We begin with a 118-residue nanobody resting against a mostly helical surface of its target, a nucleotidyltransferase from the Terrabacteria group. All structures and binding effects here are computed predictions, with nothing measured at the bench.

Target sequence: MDKIDFTPLEKAIKSLDEIIERYNRESYDDAIRDAMIKRFEYTYSLSLRFLNRFLKQMLPEIEDNLTFNEIIRESNRFGLLKTNLEEWTLYRQKRNMSSHTYDEDGAKSLVVVIHNFRDEAHFLLEQLKKNIND

Starting design: QVQLVESGGGLVQPGGSLRLSCAASGFTSDDVWTNWYRQVPGQGLEWVTSIHSDGFALYADSVKGRFTVSRDNPKSTVSLQMNSLKPEDTGVYYCMALEFGDDFDEHWGQGTQVTVSS

In silico complex, binder last:
Amino acid sequence: MDKIDFTPLEKAIKSLDEIIERYNRESYDDAIRDAMIKRFEYTYSLSLRFLNRFLKQMLPEIEDNLTFNEIIRESNRFGLLKTNLEEWTLYRQKRNMSSHTYDEDGAKSLVVVIHNFRDEAHFLLEQLKKNIND
Amino acid sequence: QVQLVESGGGLVQPGGSLRLSCAASGFTSDDVWTNWYRQVPGQGLEWVTSIHSDGFALYADSVKGRFTVSRDNPKSTVSLQMNSLKPEDTGVYYCMALEFGDDFDEHWGQGTQVTVSS
């Protein structure tokens, strides 16, 4: 596969930007918060998928999908990420949280994590586009 | 084991409509993304639209406003309503599903032909 179409990831990141801006204005609204969490989860999942696809193209000796740890380590080696396994493990933890575990303090912590993730997602998209177009 | 079967393709005149279906089985999780891609003759695969099992949808600019993706949970199907079809929409349409977890495998259907011609 010669080119990877990153448009799905780009659209997801834009959608996450939009809901974060709405949440900053309407943080009292549970529906807005829930939408923001869902778009974080979607964008996180797409980010790993596109990193895995890119890395498999660059490392043709790898026949199976990479593990989470391998994706983050190899992505760092290719300069695709600003952060490392510690930060990404936190993103995965927040992505995997179930049920209504968010009290007020937990909700504030999650918002910080989502903002940090959004910045990382923008960076990795730019890096993926640069490395594919070479 | 995940299986996807597309249906609903055919020949239609410009300006016409078609509805594609993707029947899916074998998922183990509620976190599934279903995607429509198309293979245009002489070009690579082009992403068309994505929908999450919770109903959140994204569209390529070239189809936004003309195509609507939807899901029917009781039937485990994803549908693509294609309106105002153009000759440029001609191609083989594939559904592809992505079930998220530690396994990032893509599951592809066999494809269904859409031909827009007078």
């Amino acid at each position: 596969m010669d080119k990877i179409d990153f448009t799905p990831l780009e659209k997801a990141i834009k959608s996450l930007d939009e809901i974060i801006e709405r949440y900053n204005r309407e943080s009292y609204d549970d529906a807005i918060r829930d939408a923001m969490i869902k778009r974080f989860e979607y964008t996180y999942s797409l980010s790993l998928r596109f990193l895995n696809r890119f890395l498999k193209q660059m490392l043709p000796e790898i026949e199976d999908n990479l593990t989470f740890n391998e994706i983050i380590r190899e992505s760092n080696r290719f300069g695709l990420l600003k952060t490392n396994l510690e930060e990404w493990t936190l993103y995965r933890q927040k992505r995997n949280m179930s049920s209504h575990t968010y009290d007020e303090d937990g909700a504030k912590s999650l918002v910080v994590v989502i903002h940090n993730f959004r910045d990382e997602a923008h960076f990795l998209l730019e890096q993926l586009k640069k490395n594919i177009n070479d | 084991q995940v299986q996807l079967v597309e249906s609903g393709g055919g020949l239609v005149q410009p300006g016409g409509s078609l509805r594609l279906s993707c029947a899916a089985s074998g998922f183990t999780s509620d976190d599934v993304w279903t995607n429509w891609y198309r293979q245009v003759p002489g070009q690579g695969l082009e992403w068309v639209t994505s929908i999450h099992s919770d109903g959140f949808a994204l569209y390529a600019d070239s189809v936004k406003g003309r195509f609507t993706v939807s899901r029917d949970n009781p039937k485990s199907t994803v549908s693509l309503q294609m309106n105002s079809l153009k000759p440029e929409d001609t191609g083989v349409y594939y559904c592809m599903a992505l079930e998220f977890g530690d396994d990032f495998d893509e599951h592809w259907g066999q494809g269904t032909q859409v031909t827009v011609s007078s």

Numbering runs sequentially along each chain. The binder's framework lays Trp47 against target Thr7, Pro8 and Lys11, and pairs Asp61 with that lysine. In the CDR1 and CDR2 loops, Trp33 and Phe56 meet target Tyr42, while CDR3 reaches across target Arg49 and its neighbours. Every swap is made in the binder.

Our first trial is Tyr59Pro, at a CDR2 tyrosine that only grazes target Lys11: better, worse or a tie? Worse, by prediction. The variant has no reliable bound arrangement. With so little contact to lose, the likely cause is proline distorting the backbone beside binder Leu58.

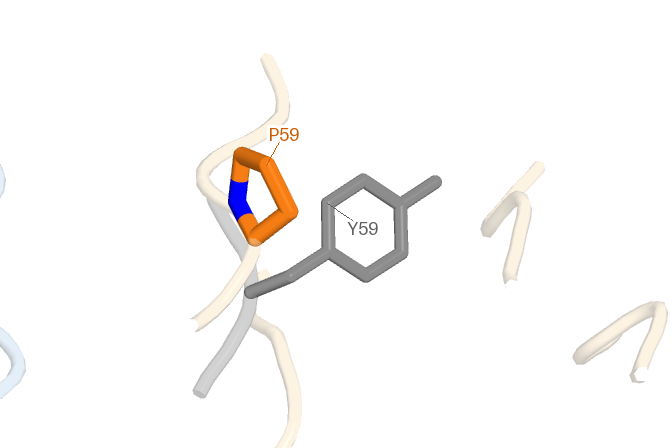
Tyr59Pro, old side chain gray and new orange, with no target residue (blue in close-ups) near enough to draw. Only one of the repeated predictions is pictured each time, with dashes for its possible hydrogen bonds; the text counts only contacts that most of the models share.

Could Leu98Glu, replacing a CDR3 leucine that leans on target Arg49, boost binding? No, predicted binding stays about level. Glutamate keeps the contact and adds a salt bridge to that arginine, but the cost of stripping water from the charges may cancel the gain. We keep the starting design.

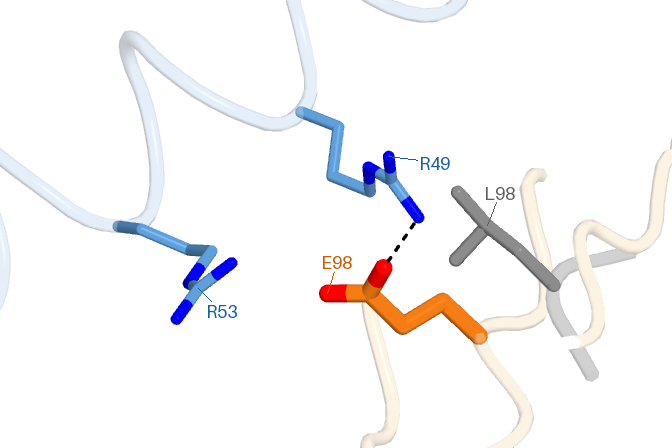
Leu98Glu with target Arg49 and Arg53.

Suppose we can afford only improvements. Does Ser53Asp + Phe100Ala qualify, given that the CDR2 serine has no lasting target contact and the CDR3 phenylalanine rests on target Ser45 and Arg49? It qualifies: predicted binding rises, and this becomes the working design. Neither new side chain holds a steady contact, so the contacts don't explain the gain, and neither swap can take the credit alone.

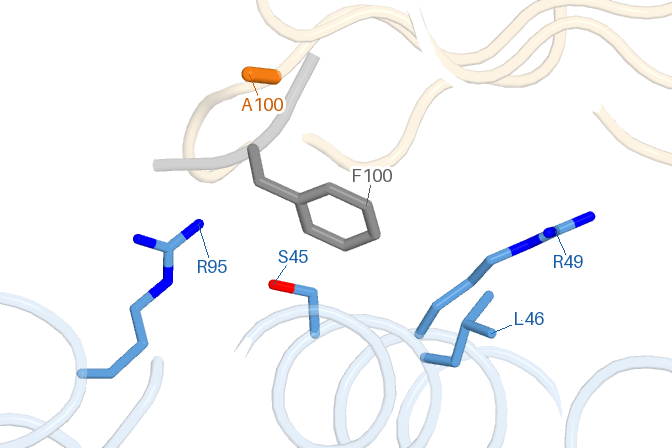
Phe100Ala with target Ser45, Leu46, Arg49 and Arg95.

Would Asn35Ser, at a CDR1 asparagine that brushes target Arg49, mature affinity? No, it erodes predicted affinity. Serine loses touch with the target, although binder Phe104 gains a backbone hydrogen bond to target Asn65. Perhaps the asparagine helps support the surrounding loops.

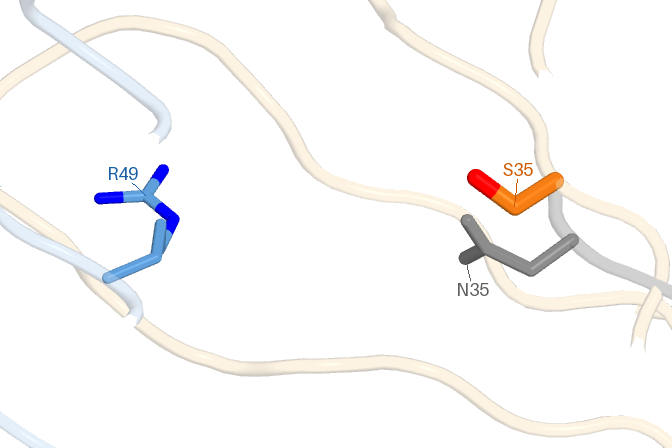
Asn35Ser with target Arg49.

How would you tag Phe56Ile, which replaces a CDR2 ring lying against target Tyr42? Far worse, the prediction says, and no convincing complex forms. Isoleucine is hydrophobic too, but its branched shape probably cannot stand in for a flat aromatic face.

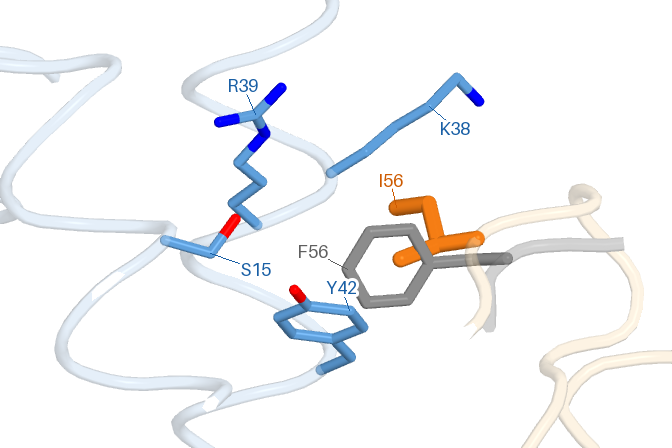
Phe56Ile with target Ser15, Lys38, Arg39 and Tyr42.

Might Asp54Glu strengthen binding, where the CDR2 aspartate forms a salt bridge with target Lys38 and both touches and hydrogen-bonds to target Tyr42? No, binding is expected to stay about level. Glutamate gives up those contacts and the binder shifts, bringing its Ser50 and Leu58 to target Tyr42 and its His52 to target Lys38. The gains seem to offset the losses, and aspartate stays.

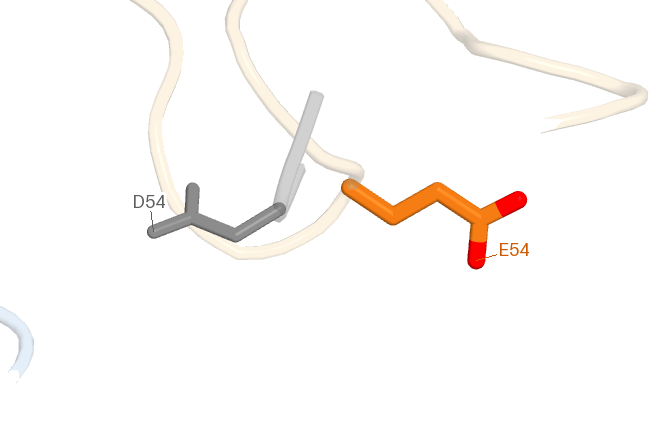
Asp54Glu, with the old binder laid onto the new pose and no target residue near enough to draw.

Does Leu58Thr, at a CDR2 leucine nestled against target Lys11 and Ala12, earn a place in our budget? It doesn't; modelled binding goes down. Threonine keeps only the lysine contact. Binder Asp54 also loses its salt bridge and hydrogen bond, though binder Ser50 gains a hydrogen bond to target Tyr42. Leucine's longer, nonpolar side chain may help seat the whole loop.

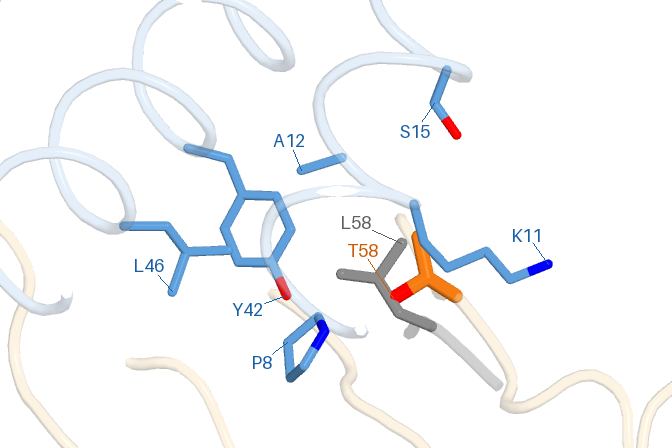
Leu58Thr with target Pro8, Lys11, Ala12, Ser15, Tyr42 and Leu46.

Is Phe56Met, again replacing the ring on target Tyr42, an affinity-maturing swap? No, computed affinity falls steeply, and the binder cannot be placed with confidence. Flexible methionine fails as branched isoleucine does, which suggests that this site needs the ring's shape as well as its greasiness.

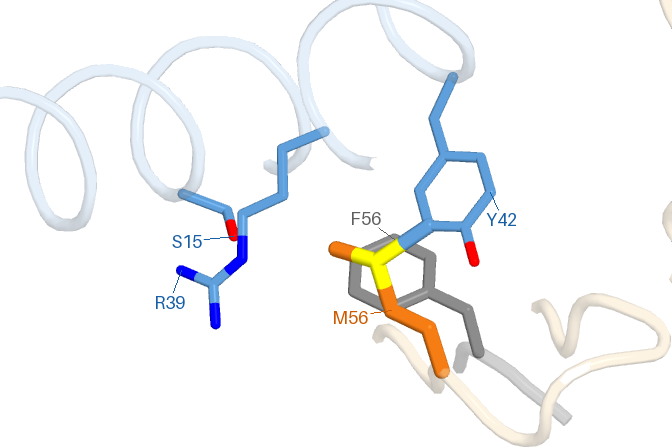
Phe56Met with target Ser15, Arg39 and Tyr42.

In CDR3, Phe104 sits among target Leu48, Arg49, Asn52, Asn65 and Ile71. Is Phe104Arg better, worse or a tie? Worse, as predicted, with no dependable pose to inspect. A positive charge is probably unwelcome in a partly hydrophobic site next to a target arginine.

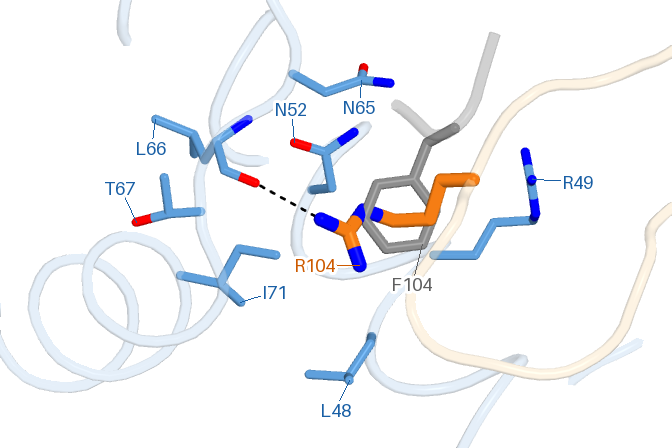
Phe104Arg with target residues including Leu48, Arg49, Asn52, Asn65 and Ile71.

Could Asp103Trp improve binding, at a CDR3 aspartate that just skims target Asn65? No, it is predicted to reduce it. For all its size, tryptophan makes only a glancing contact with target Arg49. It likely buries too little surface to repay the loss of a negative charge near this basic patch.

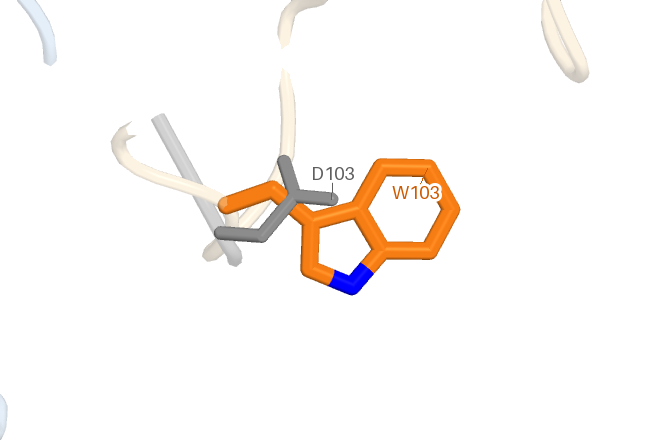
Asp103Trp, with the old binder laid onto the new pose and no target residue close enough to show.

If only gains are worth paying for, do we buy Phe104Ser, which removes the ring spanning target Leu48 and Ile71? We don't; predicted binding drops. No clear docking emerges, and serine is presumably too short to cover the surface that the ring leaves bare.

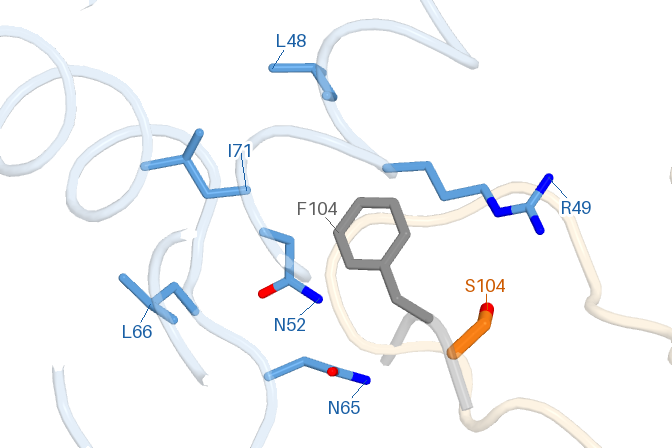
Phe104Ser laid onto the earlier design's pose, with target Leu48, Arg49, Asn52, Asn65, Leu66 and Ile71.

Would Leu98Ala, trimming the leucine that lies on target Arg49, count as affinity maturation? Yes, predicted affinity rises greatly, and the swap joins the working design. Alanine itself hardly reaches the arginine, but backbone hydrogen bonds appear from binder Glu99 and Asp103 to target Arg49, and from binder Ala100 to target Ser45. A small side chain seems to let CDR3 settle closer, which the bulkier glutamate tried earlier would not allow.

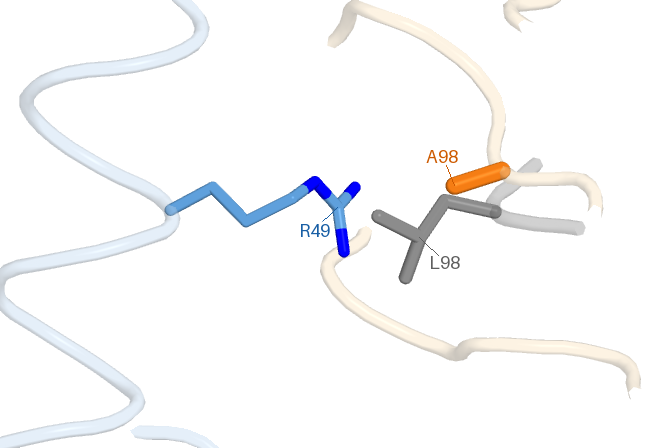
Leu98Ala with target Arg49.

Binder Phe104 now adds a backbone hydrogen bond with target Arg49 to its earlier packing. Which tag fits Phe104Gln? Roughly a tie in predicted binding, so phenylalanine stays. Glutamine loses target Leu48 and Ile71 but hydrogen-bonds to target Arg49 and Asn65. Elsewhere, binder Tyr37 bonds to target Arg53, and binder Asp102 to target Tyr44. Neutral and longer than serine, glutamine may trade packing for polar bonds, though the arginine and serine trials lack Leu98Ala and so compare imperfectly.

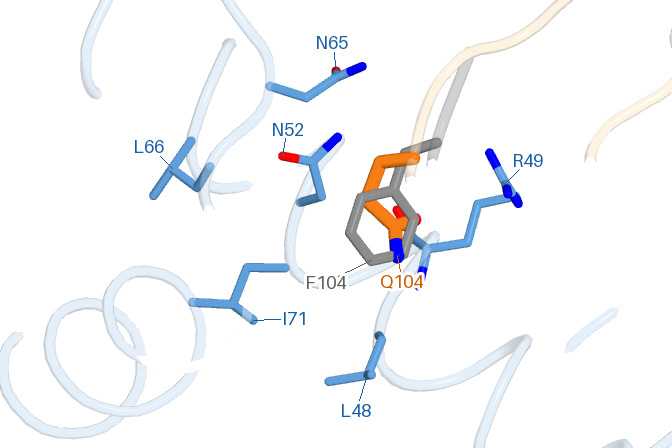
Phe104Gln with target Leu48, Arg49, Asn52, Asn65, Leu66 and Ile71.

Can Leu58Asp + Phe104Ile boost binding, changing both the leucine on target Lys11 and Ala12 and the ring beside target Leu48 and Ile71? No, modelled binding is far weaker. Aspartate scarcely meets the lysine, and isoleucine keeps much of the ring's packing but loses target Ile71 and the backbone bond to target Arg49. Despite new contacts elsewhere in CDR3, CDR2 loses contacts with target Arg39 and Tyr42, and binder Lys64 nears the like charge of target Lys11. A loosened CDR2 would echo Leu58Thr, but we cannot separate the two swaps.

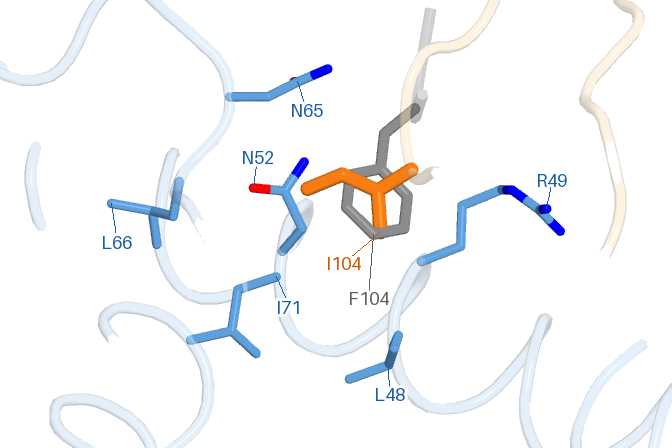
Phe104Ile with target Leu48, Arg49, Asn52, Asn65, Leu66 and Ile71.

Does Phe56Ala + Leu58Ile merit funding, when the ring now rests on target Arg39 and Tyr42 and the leucine on target Lys11 and Ala12? It doesn't; predicted binding falls sharply, leaving no trustworthy complex. Loss of the ring would fit the earlier trials at position 56, although the isoleucine's share is unknown.

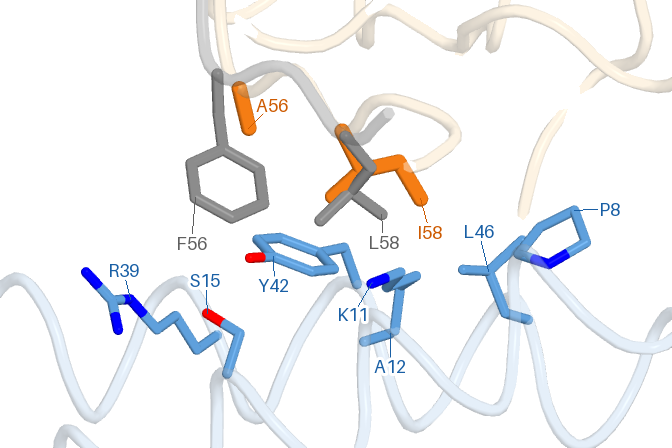
Phe56Ala + Leu58Ile with target residues including Lys11, Ala12, Arg39 and Tyr42.

Would Glu106Gln mature affinity, at a CDR3 glutamate that forms salt bridges with target Arg49 and Arg53? No, it severely erodes computed affinity, and the binder's placement becomes uncertain. Glutamine has nearly the same shape, so the missing negative charge is the likely cause.

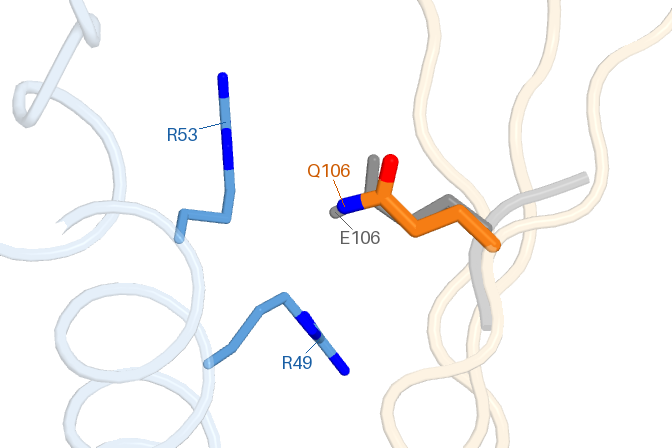
Glu106Gln with target Arg49 and Arg53.

And His52Phe, at a CDR2 histidine set against target Tyr42: better, worse or a tie? Better, by prediction, and the working design takes it up. Phenylalanine keeps the tyrosine contact, while binder Trp33 moves from that tyrosine to target Leu46 and Arg49, and binder Asp53 gains a salt bridge with target Lys38. Binder Asp31 loses its bridge to target Arg95, and binder Glu99 its backbone bond to target Arg49. The less polar ring may fit the tyrosine better and let its neighbours repack.

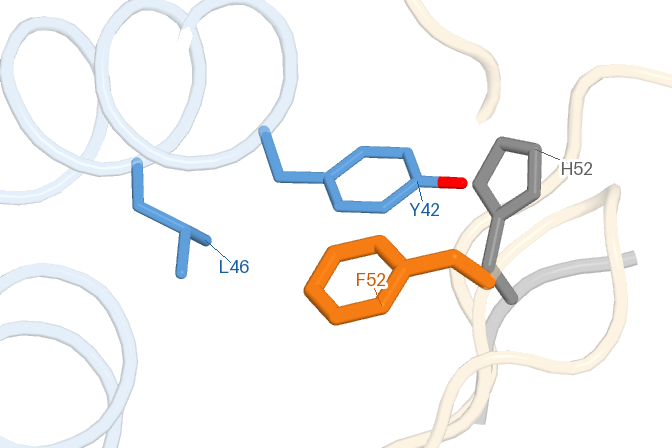
His52Phe with target Tyr42 and Leu46.

The best design overall carries His52Phe + Ser53Asp + Leu98Ala + Phe100Ala. It is predicted to bind far better than the start, with a confidently modelled interface.

Final design: QVQLVESGGGLVQPGGSLRLSCAASGFTSDDVWTNWYRQVPGQGLEWVTSIFDDGFALYADSVKGRFTVSRDNPKSTVSLQMNSLKPEDTGVYYCMAAEAGDDFDEHWGQGTQVTVSS

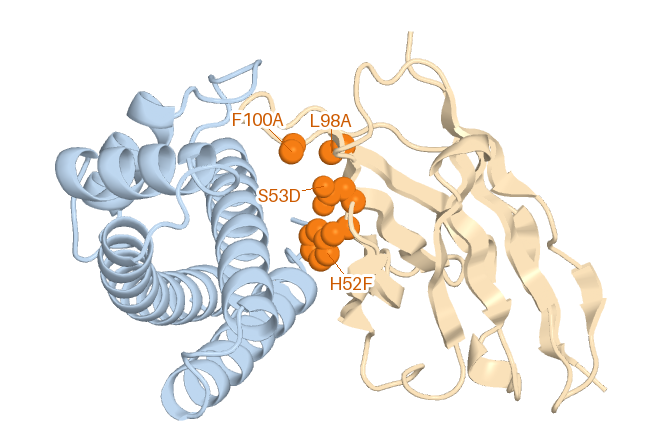
The final complex, target pale blue and binder pale orange, with the side chains from His52Phe + Ser53Asp + Leu98Ala + Phe100Ala as orange spheres.

So what does this target want? Around target Tyr42, the predictions favor aromatic rings at binder positions 52 and 56, with leucine at 58 against target Lys11 and Ala12. They favor acids facing the target's basic residues, most clearly binder Glu106 at target Arg49 and Arg53. Binder Asp53, Asp61 and Asp102 also pair with target Lys38, Lys11 and Arg92, respectively, though these contacts, like the packing of binder Trp47, are never tested alone.

In CDR3, the predictions favor a small residue at 98, and perhaps at 100, apparently so that the backbone can reach the target. Position 104 suits phenylalanine, with glutamine about equal. They count against proline at 59, serine at 35, threonine at 58, tryptophan at 103, and arginine or serine at 104, and most strongly against giving up the ring at 56 or the charge at 106.